Fitting a Helical Minibinder to a LysR Family Regulator

A phenylalanine near the end of the target chain lay amid a stretch of nonpolar helical surface, with an arginine a little over one turn away. The target was a LysR family transcriptional regulator from an unclassified Mesorhizobium, possibly a single domain of it, and the binder was a 63-residue miniprotein. All structures here were modeled, and every effect on binding is a prediction drawn from them rather than a measurement.

Target sequence: MDHPYYSLPFLTELEMFEAFGRHRSLELAASEFNVAPDVVRRRIKAIEEELGVSLVARFGAGVTLTGPGEDLCRALSEIFRRASDVFGTLRR

Starting binder sequence: DEEEEEEEEIKEKIEEYIIKILIKYLKIAIEEARKNGLGTRDIKKIIELFGELIDKFIEELKQ

Predicted structure:
């Protein structure tokens, strides 16, 4: 199943975090993947646990990312965009 | 001092995580290319493109 915004193979946790940072909204990010907002929150928490780094400072009213969260989100957006171009070429 | 060391450690963790992601995408891209009948020359080009992406990301993250 492809990423709804990018033409990419499914990499759920990181795609959900990137979408959360891009939208600044659990509901909008969750809508992109057709899942409940709690699914997005749990996946982001799993990433934080794996990395040992806090990425989101506030999930709700007034969404904010940490410094590392902003860095990772920006990097993921660039990576997903470029990888999507490659896969778009291959899937003709 | 300690704050700078923690920040560097965090950047290294993010760097390693991103490299893992790019390696996963590279593997999938190669599989798709072979499925579509692309040869070794085309696969080498895909590897070069992902290598350039990795270099660019590492440079940007360290800034």
């Amino acid at each position: 199943m492809d990423h709804p915004y990018y033409s990419l193979p499914f990499l759920t946790e990181l795609e959900m975090f990137e979408a959360f940072g891009r939208h600044r909204s659990l509901e909008l990010a969750a809508s992109e993947f057709n899942v409940a907002p709690d699914v997005v929150r749990r996946r982001i928490k799993a990433i934080e646990e794996e990395l040992g780094v806090s990425l989101v400072a506030r999930f709700g009213a007034g969404v904010t990312l940490t410094g590392p969260g902003e860095d990772l989100c920006r990097a993921l957006s660039e990576i997903f965009r470029r990888a999507s171009d490659v896969f778009g070429t291959l899937r003709r | 001092d300690e704050e700078e060391e923690e920040e560097e450690e965090i950047k290294e963790k993010i760097e390693e995580y991103i490299i893992k992601i790019l390696i996963k995408y590279l593997k999938i891209a190669i599989e798709e290319a072979r499925k579509n009948g692309l040869g070794t020359r085309d696969i080498k080009k895909i590897i070069e493109l992902f290598g350039e992406l990795i270099d660019k990301f590492i440079e940007e993250l360290k800034q």

The binder's first helix ran from the target's Val53 and Pro68, past Leu14 and Ile79, to that phenylalanine, Phe87. Its second helix lay along the target's Ala75, Arg82, Val86 and Leu90. Each variant was made from the best design so far, called the baseline, and compared with it.

Given E32R, the model expected essentially unaltered binding. The binder's Glu32, in the first helix, had only grazed the target's Leu90. The arginine variant could not be placed with confidence, so its contacts were unknown and the tie was uncertain. The baseline stood.

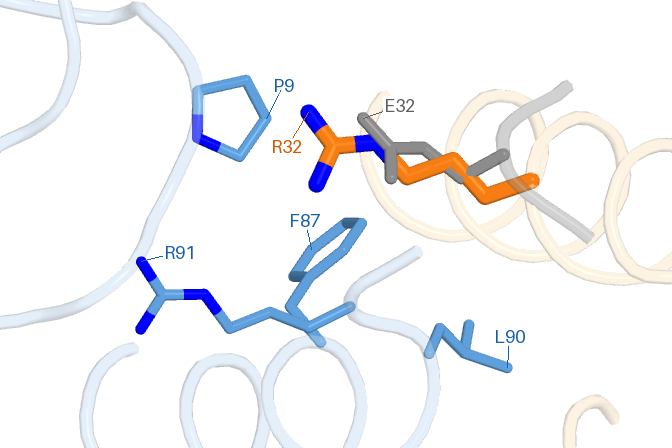
E32R near the target's Pro9, Phe87, Leu90 and Arg91, with the old side chain gray, the new one orange and target residues blue. Here and below, any dashes link polar atoms that lie close in one sampled model; the text counts only contacts that most of the models share.

With E60M, the predicted interface was about as good as the baseline's. Glu60, near the end of the binder's second helix, had made no steady contact, whereas methionine rested against the target's Arg74 and Ala75. Added contact at this edge apparently counted for little, and the swap was dropped.

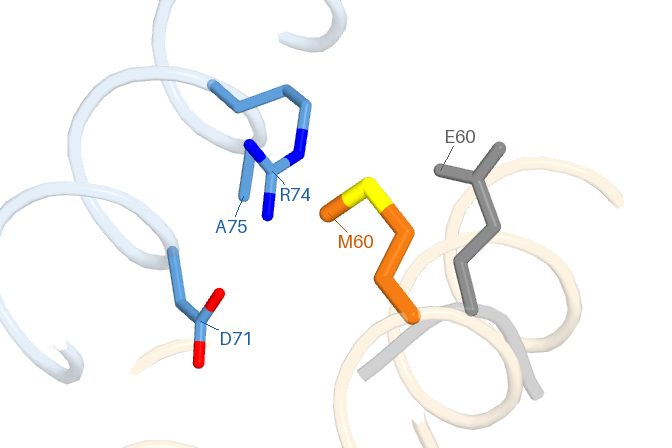
E60M with the target's Asp71, Arg74 and Ala75.

L49Q was predicted to enhance affinity. Leu49, in the binder's second helix, had no stable partner, but glutamine lay against the target's Val86. Elsewhere, the binder's Phe50 reached the target's Ala83, and its Tyr25 hydrogen-bonded to the target's Glu15. Glutamine may have suited this border because its methylenes can cover a nonpolar neighbor while its amide stays in water. The variant became the baseline.

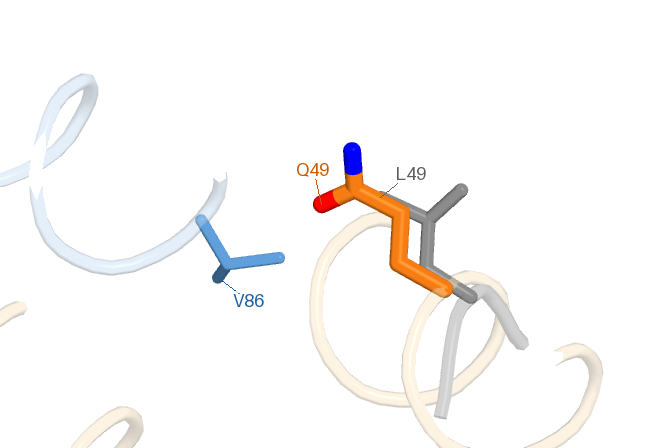
L49Q with the target's Val86.

The L22M+A29F variant showed unchanged binding in the model. Both swaps lay in the first helix. Methionine kept Leu22's contact with the target's Ile79, while Phe29 extended alanine's contact with the target's Phe87 to Ala83, Val86 and Leu90. The binder's Gln49, however, lost Val86. A large ring could evidently be accommodated at position 29, but the pair brought no net gain and was not kept.

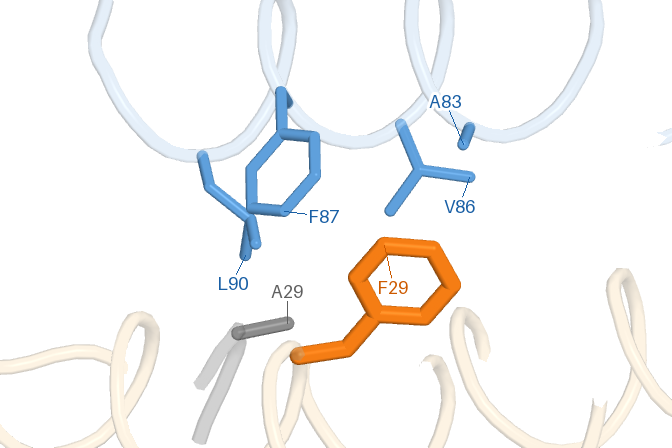
The A29F swap with the target's Ala83, Val86, Phe87 and Leu90.

For I14L, the model expected binding to stay about level. Isoleucine and leucine both sat against the target's Pro68, near the beginning of the binder's first helix. This contact seemed indifferent to where the side chain branched, and Ile14 remained.

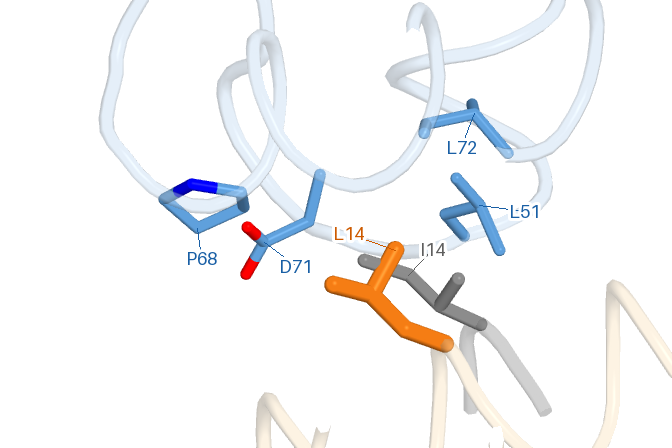
I14L with the target's Leu51, Pro68, Asp71 and Leu72.

Y25F gave an interface predicted to be better than the baseline's. Tyr25, in the binder's first helix, had touched the target's Leu8, Leu11, Phe80 and Phe87 and hydrogen-bonded to Glu15. Phenylalanine gave up that bond and Leu8, kept the rest, and added Tyr5, Ile79 and Ala83. Removing the hydroxyl probably let the ring settle further into this hydrophobic pocket, which could outweigh a lost hydrogen bond. Phe25 was carried forward.

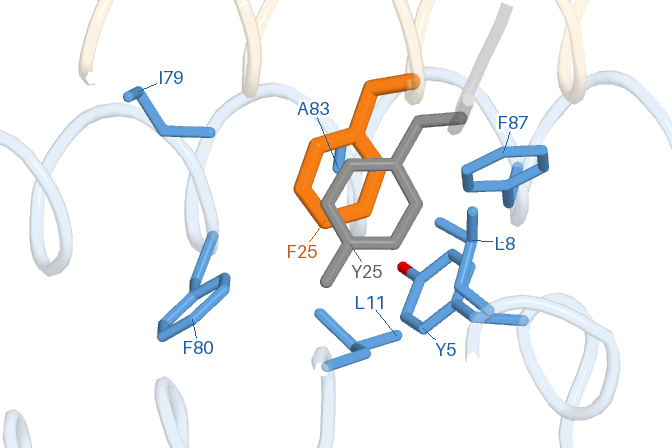
Y25F with the target's Tyr5, Leu8, Leu11, Ile79, Phe80, Ala83 and Phe87.

N36R was predicted to preserve affinity. Asn36, at the far end of the binder's first helix, hydrogen-bonded to the backbone of the target's Leu90. Arginine kept such a bond and also leaned on Leu90 and Arg91. Either donor seemed adequate, with the extra reach adding little beside the target's positively charged tail. Asparagine stayed.

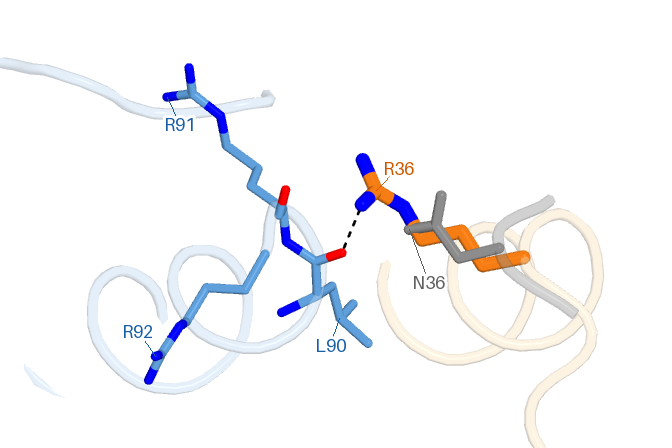
N36R with the target's Leu90, Arg91 and Arg92.

The F25V+L53S variant showed reduced binding in the model. Valine retained only the target's Ile79 from the pocket that Phe25 had filled. In the second helix, Leu53 had covered the target's Ile79 and Arg82, but serine scarcely reached Arg82. The binder's Asn36 and Gln49 also lost their hydrogen bonds to the target. Both swaps removed nonpolar bulk, a plausible cause, although their separate costs could not be read from this pair. It was discarded.

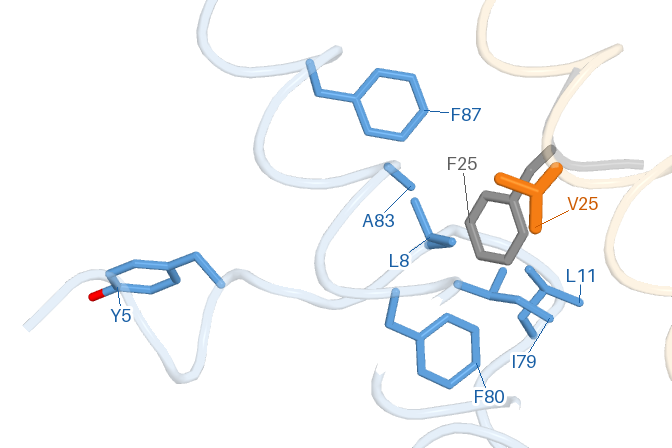
The F25V swap with the target's Tyr5, Leu8, Leu11, Ile79, Phe80, Ala83 and Phe87.

Given I21T, the model expected greatly diminished binding. Ile21, midway along the binder's first helix, had bridged the target's Leu14 and Ile79, whereas threonine only brushed Thr12 and Leu14. Farther along, the binder's Lys13, Ile14 and Tyr17 lost the target's Val53, Pro68 and Leu72, respectively. A smaller, polar side chain in this nonpolar stretch probably unsettled the helix's seating. Ile21 was retained.

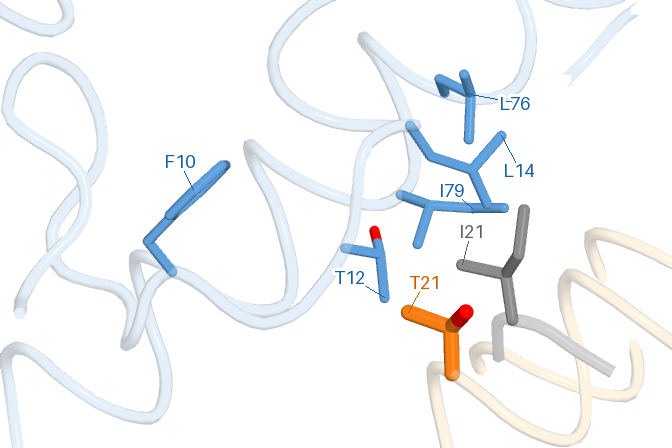
I21T with the target's Phe10, Thr12, Leu14, Leu76 and Ile79.

With L53T, the predicted interface was worse than the baseline's. Threonine touched the target's Glu78 and Ile79 but lost leucine's contact with Arg82. The binder's Gln49 and Phe57 came away from the target's Val86 and Ile79, and a new salt bridge from its Glu60 to the target's Arg74 did not compensate. As the serine had hinted, position 53 seemed to need a longer nonpolar side chain, able to cover the aliphatic stem of Arg82. Leucine remained.

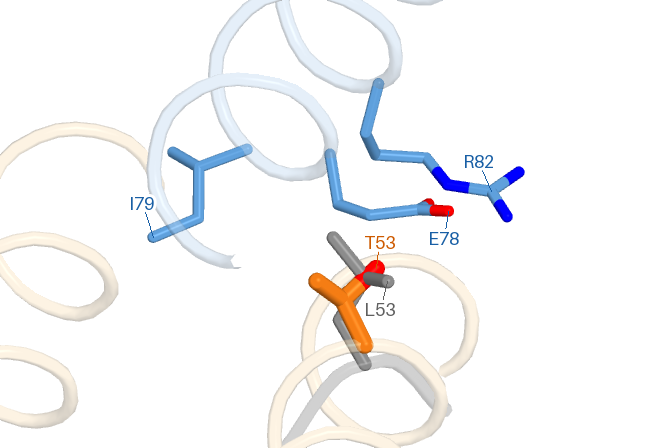
L53T with the target's Glu78, Ile79 and Arg82.

Y17F+K24E, both in the first helix, was predicted to leave affinity about the same. Phenylalanine kept Tyr17's contacts with the target's Leu14, Leu51 and Leu72 but lost Ile47. At position 24, lysine had lain on the target's Phe10, and glutamate lay on Leu8 instead. Neither the hydroxyl nor the positive charge looked essential, though opposing effects could have canceled. The baseline stood.

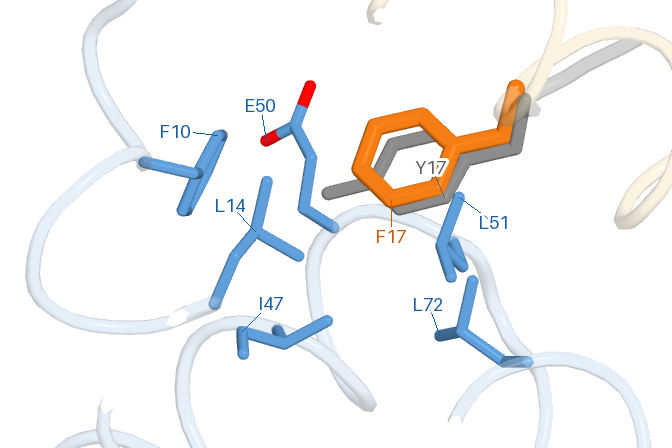
The Y17F swap with the target's Phe10, Leu14, Ile47, Glu50, Leu51 and Leu72.

The L22M variant showed reduced binding in the model. Methionine again took over Leu22's contact with the target's Ile79, but the binder's Phe57 lost the target's Glu78 and Ile79. The more flexible side chain may have supported the neighboring helix less well. The earlier tie for this swap had included A29F and used a different baseline, so it had not shown methionine to be harmless. Leu22 stayed.

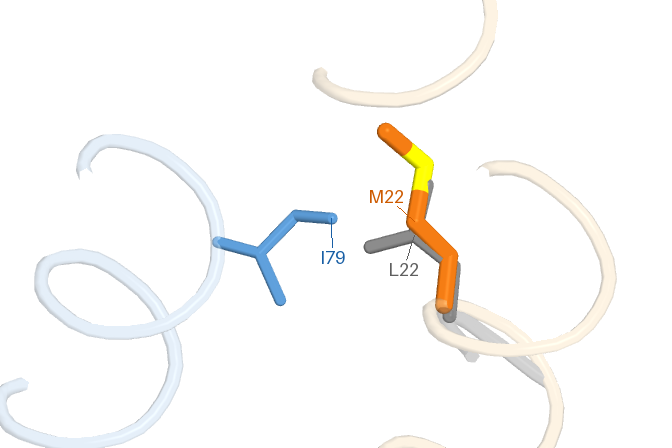
L22M with the target's Ile79.

Given A29K, the model expected far weaker binding. The binder's Ala29 had sat against the target's Phe87, and the lysine variant yielded no reliable pose from which to read contacts. Since phenylalanine had been accommodated here alongside L22M, size alone was an unlikely explanation. More probably, a charge was costly on this nonpolar surface. The swap was rejected.

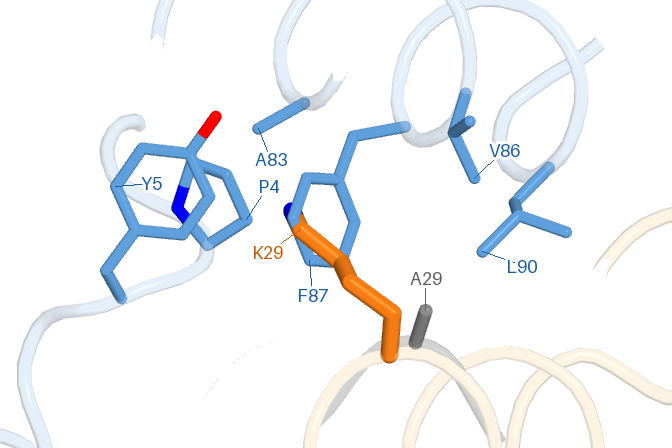
A29K laid onto the earlier design's pose, with the target's Pro4, Tyr5, Ala83, Val86, Phe87 and Leu90.

Y17L+I18A gave an interface predicted to be better than the baseline's. Leu17 kept tyrosine's contacts with the target's Leu14 and Leu51 but released Ile47 and Leu72. Ile18 had touched the target's Ala75, whereas alanine only skimmed Ile79. Meanwhile, the binder's Ile14 gained the target's Leu72, and its Lys13 hydrogen-bonded to the backbone of the target's Leu51. Trimming these adjacent side chains may have let the first helix sit more snugly, though neither swap could be credited alone. The pair became the baseline.

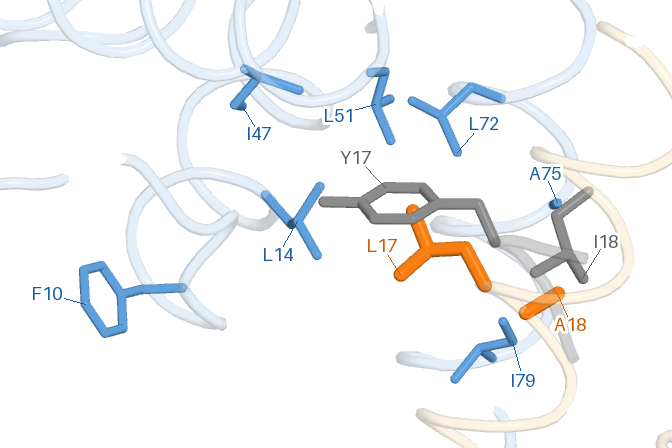
Y17L+I18A with the target's Phe10, Leu14, Ile47, Leu51, Leu72, Ala75 and Ile79.

F50Y was predicted to reduce affinity sharply. Phe50, in the binder's second helix, had rested on the target's Arg82, Ala83 and Val86. The tyrosine variant had no trustworthy pose, so contacts could not explain the loss. One possibility was that the hydroxyl found neither room nor a hydrogen-bond partner in this spot. Phe50 was retained.

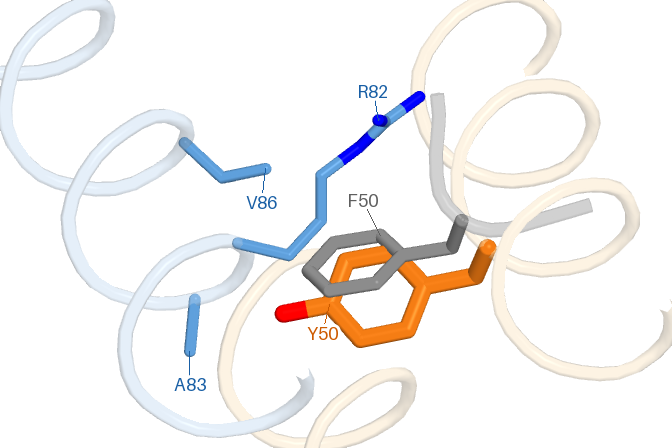
F50Y with the target's Arg82, Ala83 and Val86.

The I28M variant showed unchanged binding in the model. Methionine, in the first helix, lay against the target's Phe87 as isoleucine had, and no other contacts shifted. Either nonpolar side chain apparently covered the ring adequately, and Ile28 stayed.

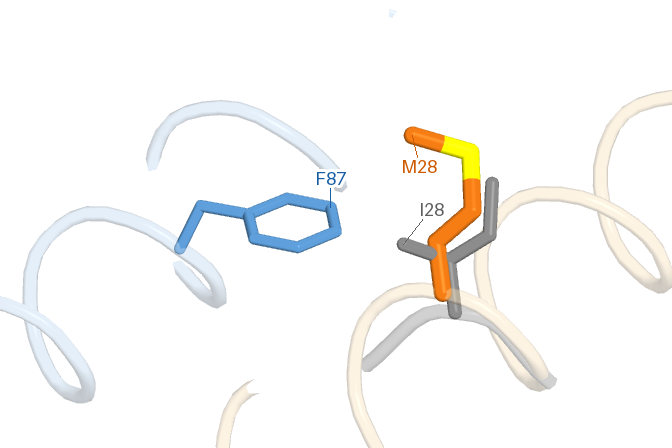
I28M with the target's Phe87.

Given I21T on the baseline that now carried Leu17 and Ala18, the model expected diminished binding. Ile21 had touched the target's Leu14, and threonine exchanged that contact for Ile79. The penalty was smaller than before, but its recurrence in a second background suggested a real preference in the model for nonpolar bulk here. Isoleucine remained.

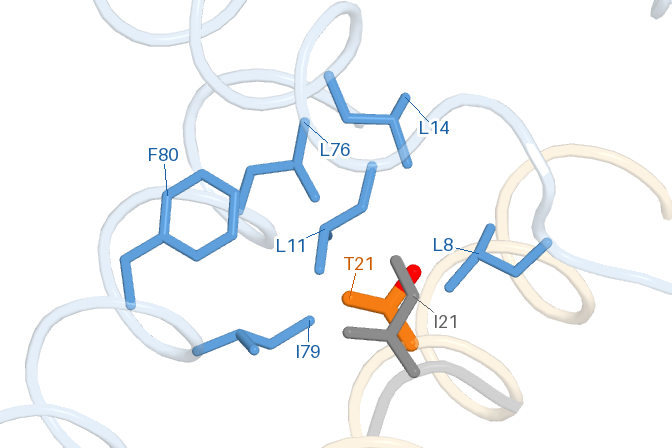
I21T with the target's Leu8, Leu11, Leu14, Leu76, Ile79 and Phe80.

The best design overall carried Y17L+I18A+Y25F+L49Q. It was predicted to bind far better than the starting design, and its interface was modeled with confidence.

Final binder sequence: DEEEEEEEEIKEKIEELAIKILIKFLKIAIEEARKNGLGTRDIKKIIEQFGELIDKFIEELKQ

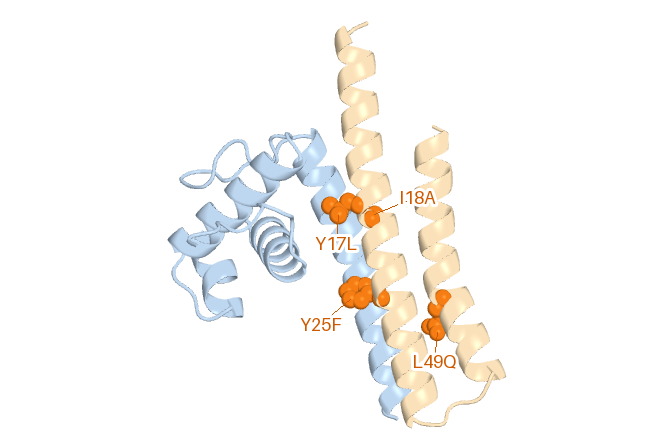
The final complex, with the target pale blue, the binder pale orange and side chains that differ from the start shown as orange spheres.

For this target, the predictions favored a continuous nonpolar face across both binder helices. At its center were Phe25, among the target's Leu11, Ile79, Phe80, Ala83 and Phe87, and Phe50, over the target's Arg82, Ala83 and Val86. Both positions did better with phenylalanine than with tyrosine. Around them, the model preferred isoleucine at binder position 21 against the target's Leu14, leucines at 22 and 53 against its Ile79, and nonpolar residues at 28 and 29 against its Phe87. The smaller Leu17 and Ala18 were favored as a pair.

Polar groups fitted best at the margins. The binder's Gln49 lay beside the target's Val86, its Lys13 and Asn36 hydrogen-bonded to the target's backbone, and its Glu52 and Lys56 formed salt bridges with the target's Arg82 and Glu78, although those bridges were never tested directly. The predictions argued against short polar residues at binder positions 21 and 53, a hydroxyl on the ring at 25 or 50, lysine at 29, and methionine alone at 22. Extra contacts at the edges, as at positions 36 and 60, brought no predicted gain.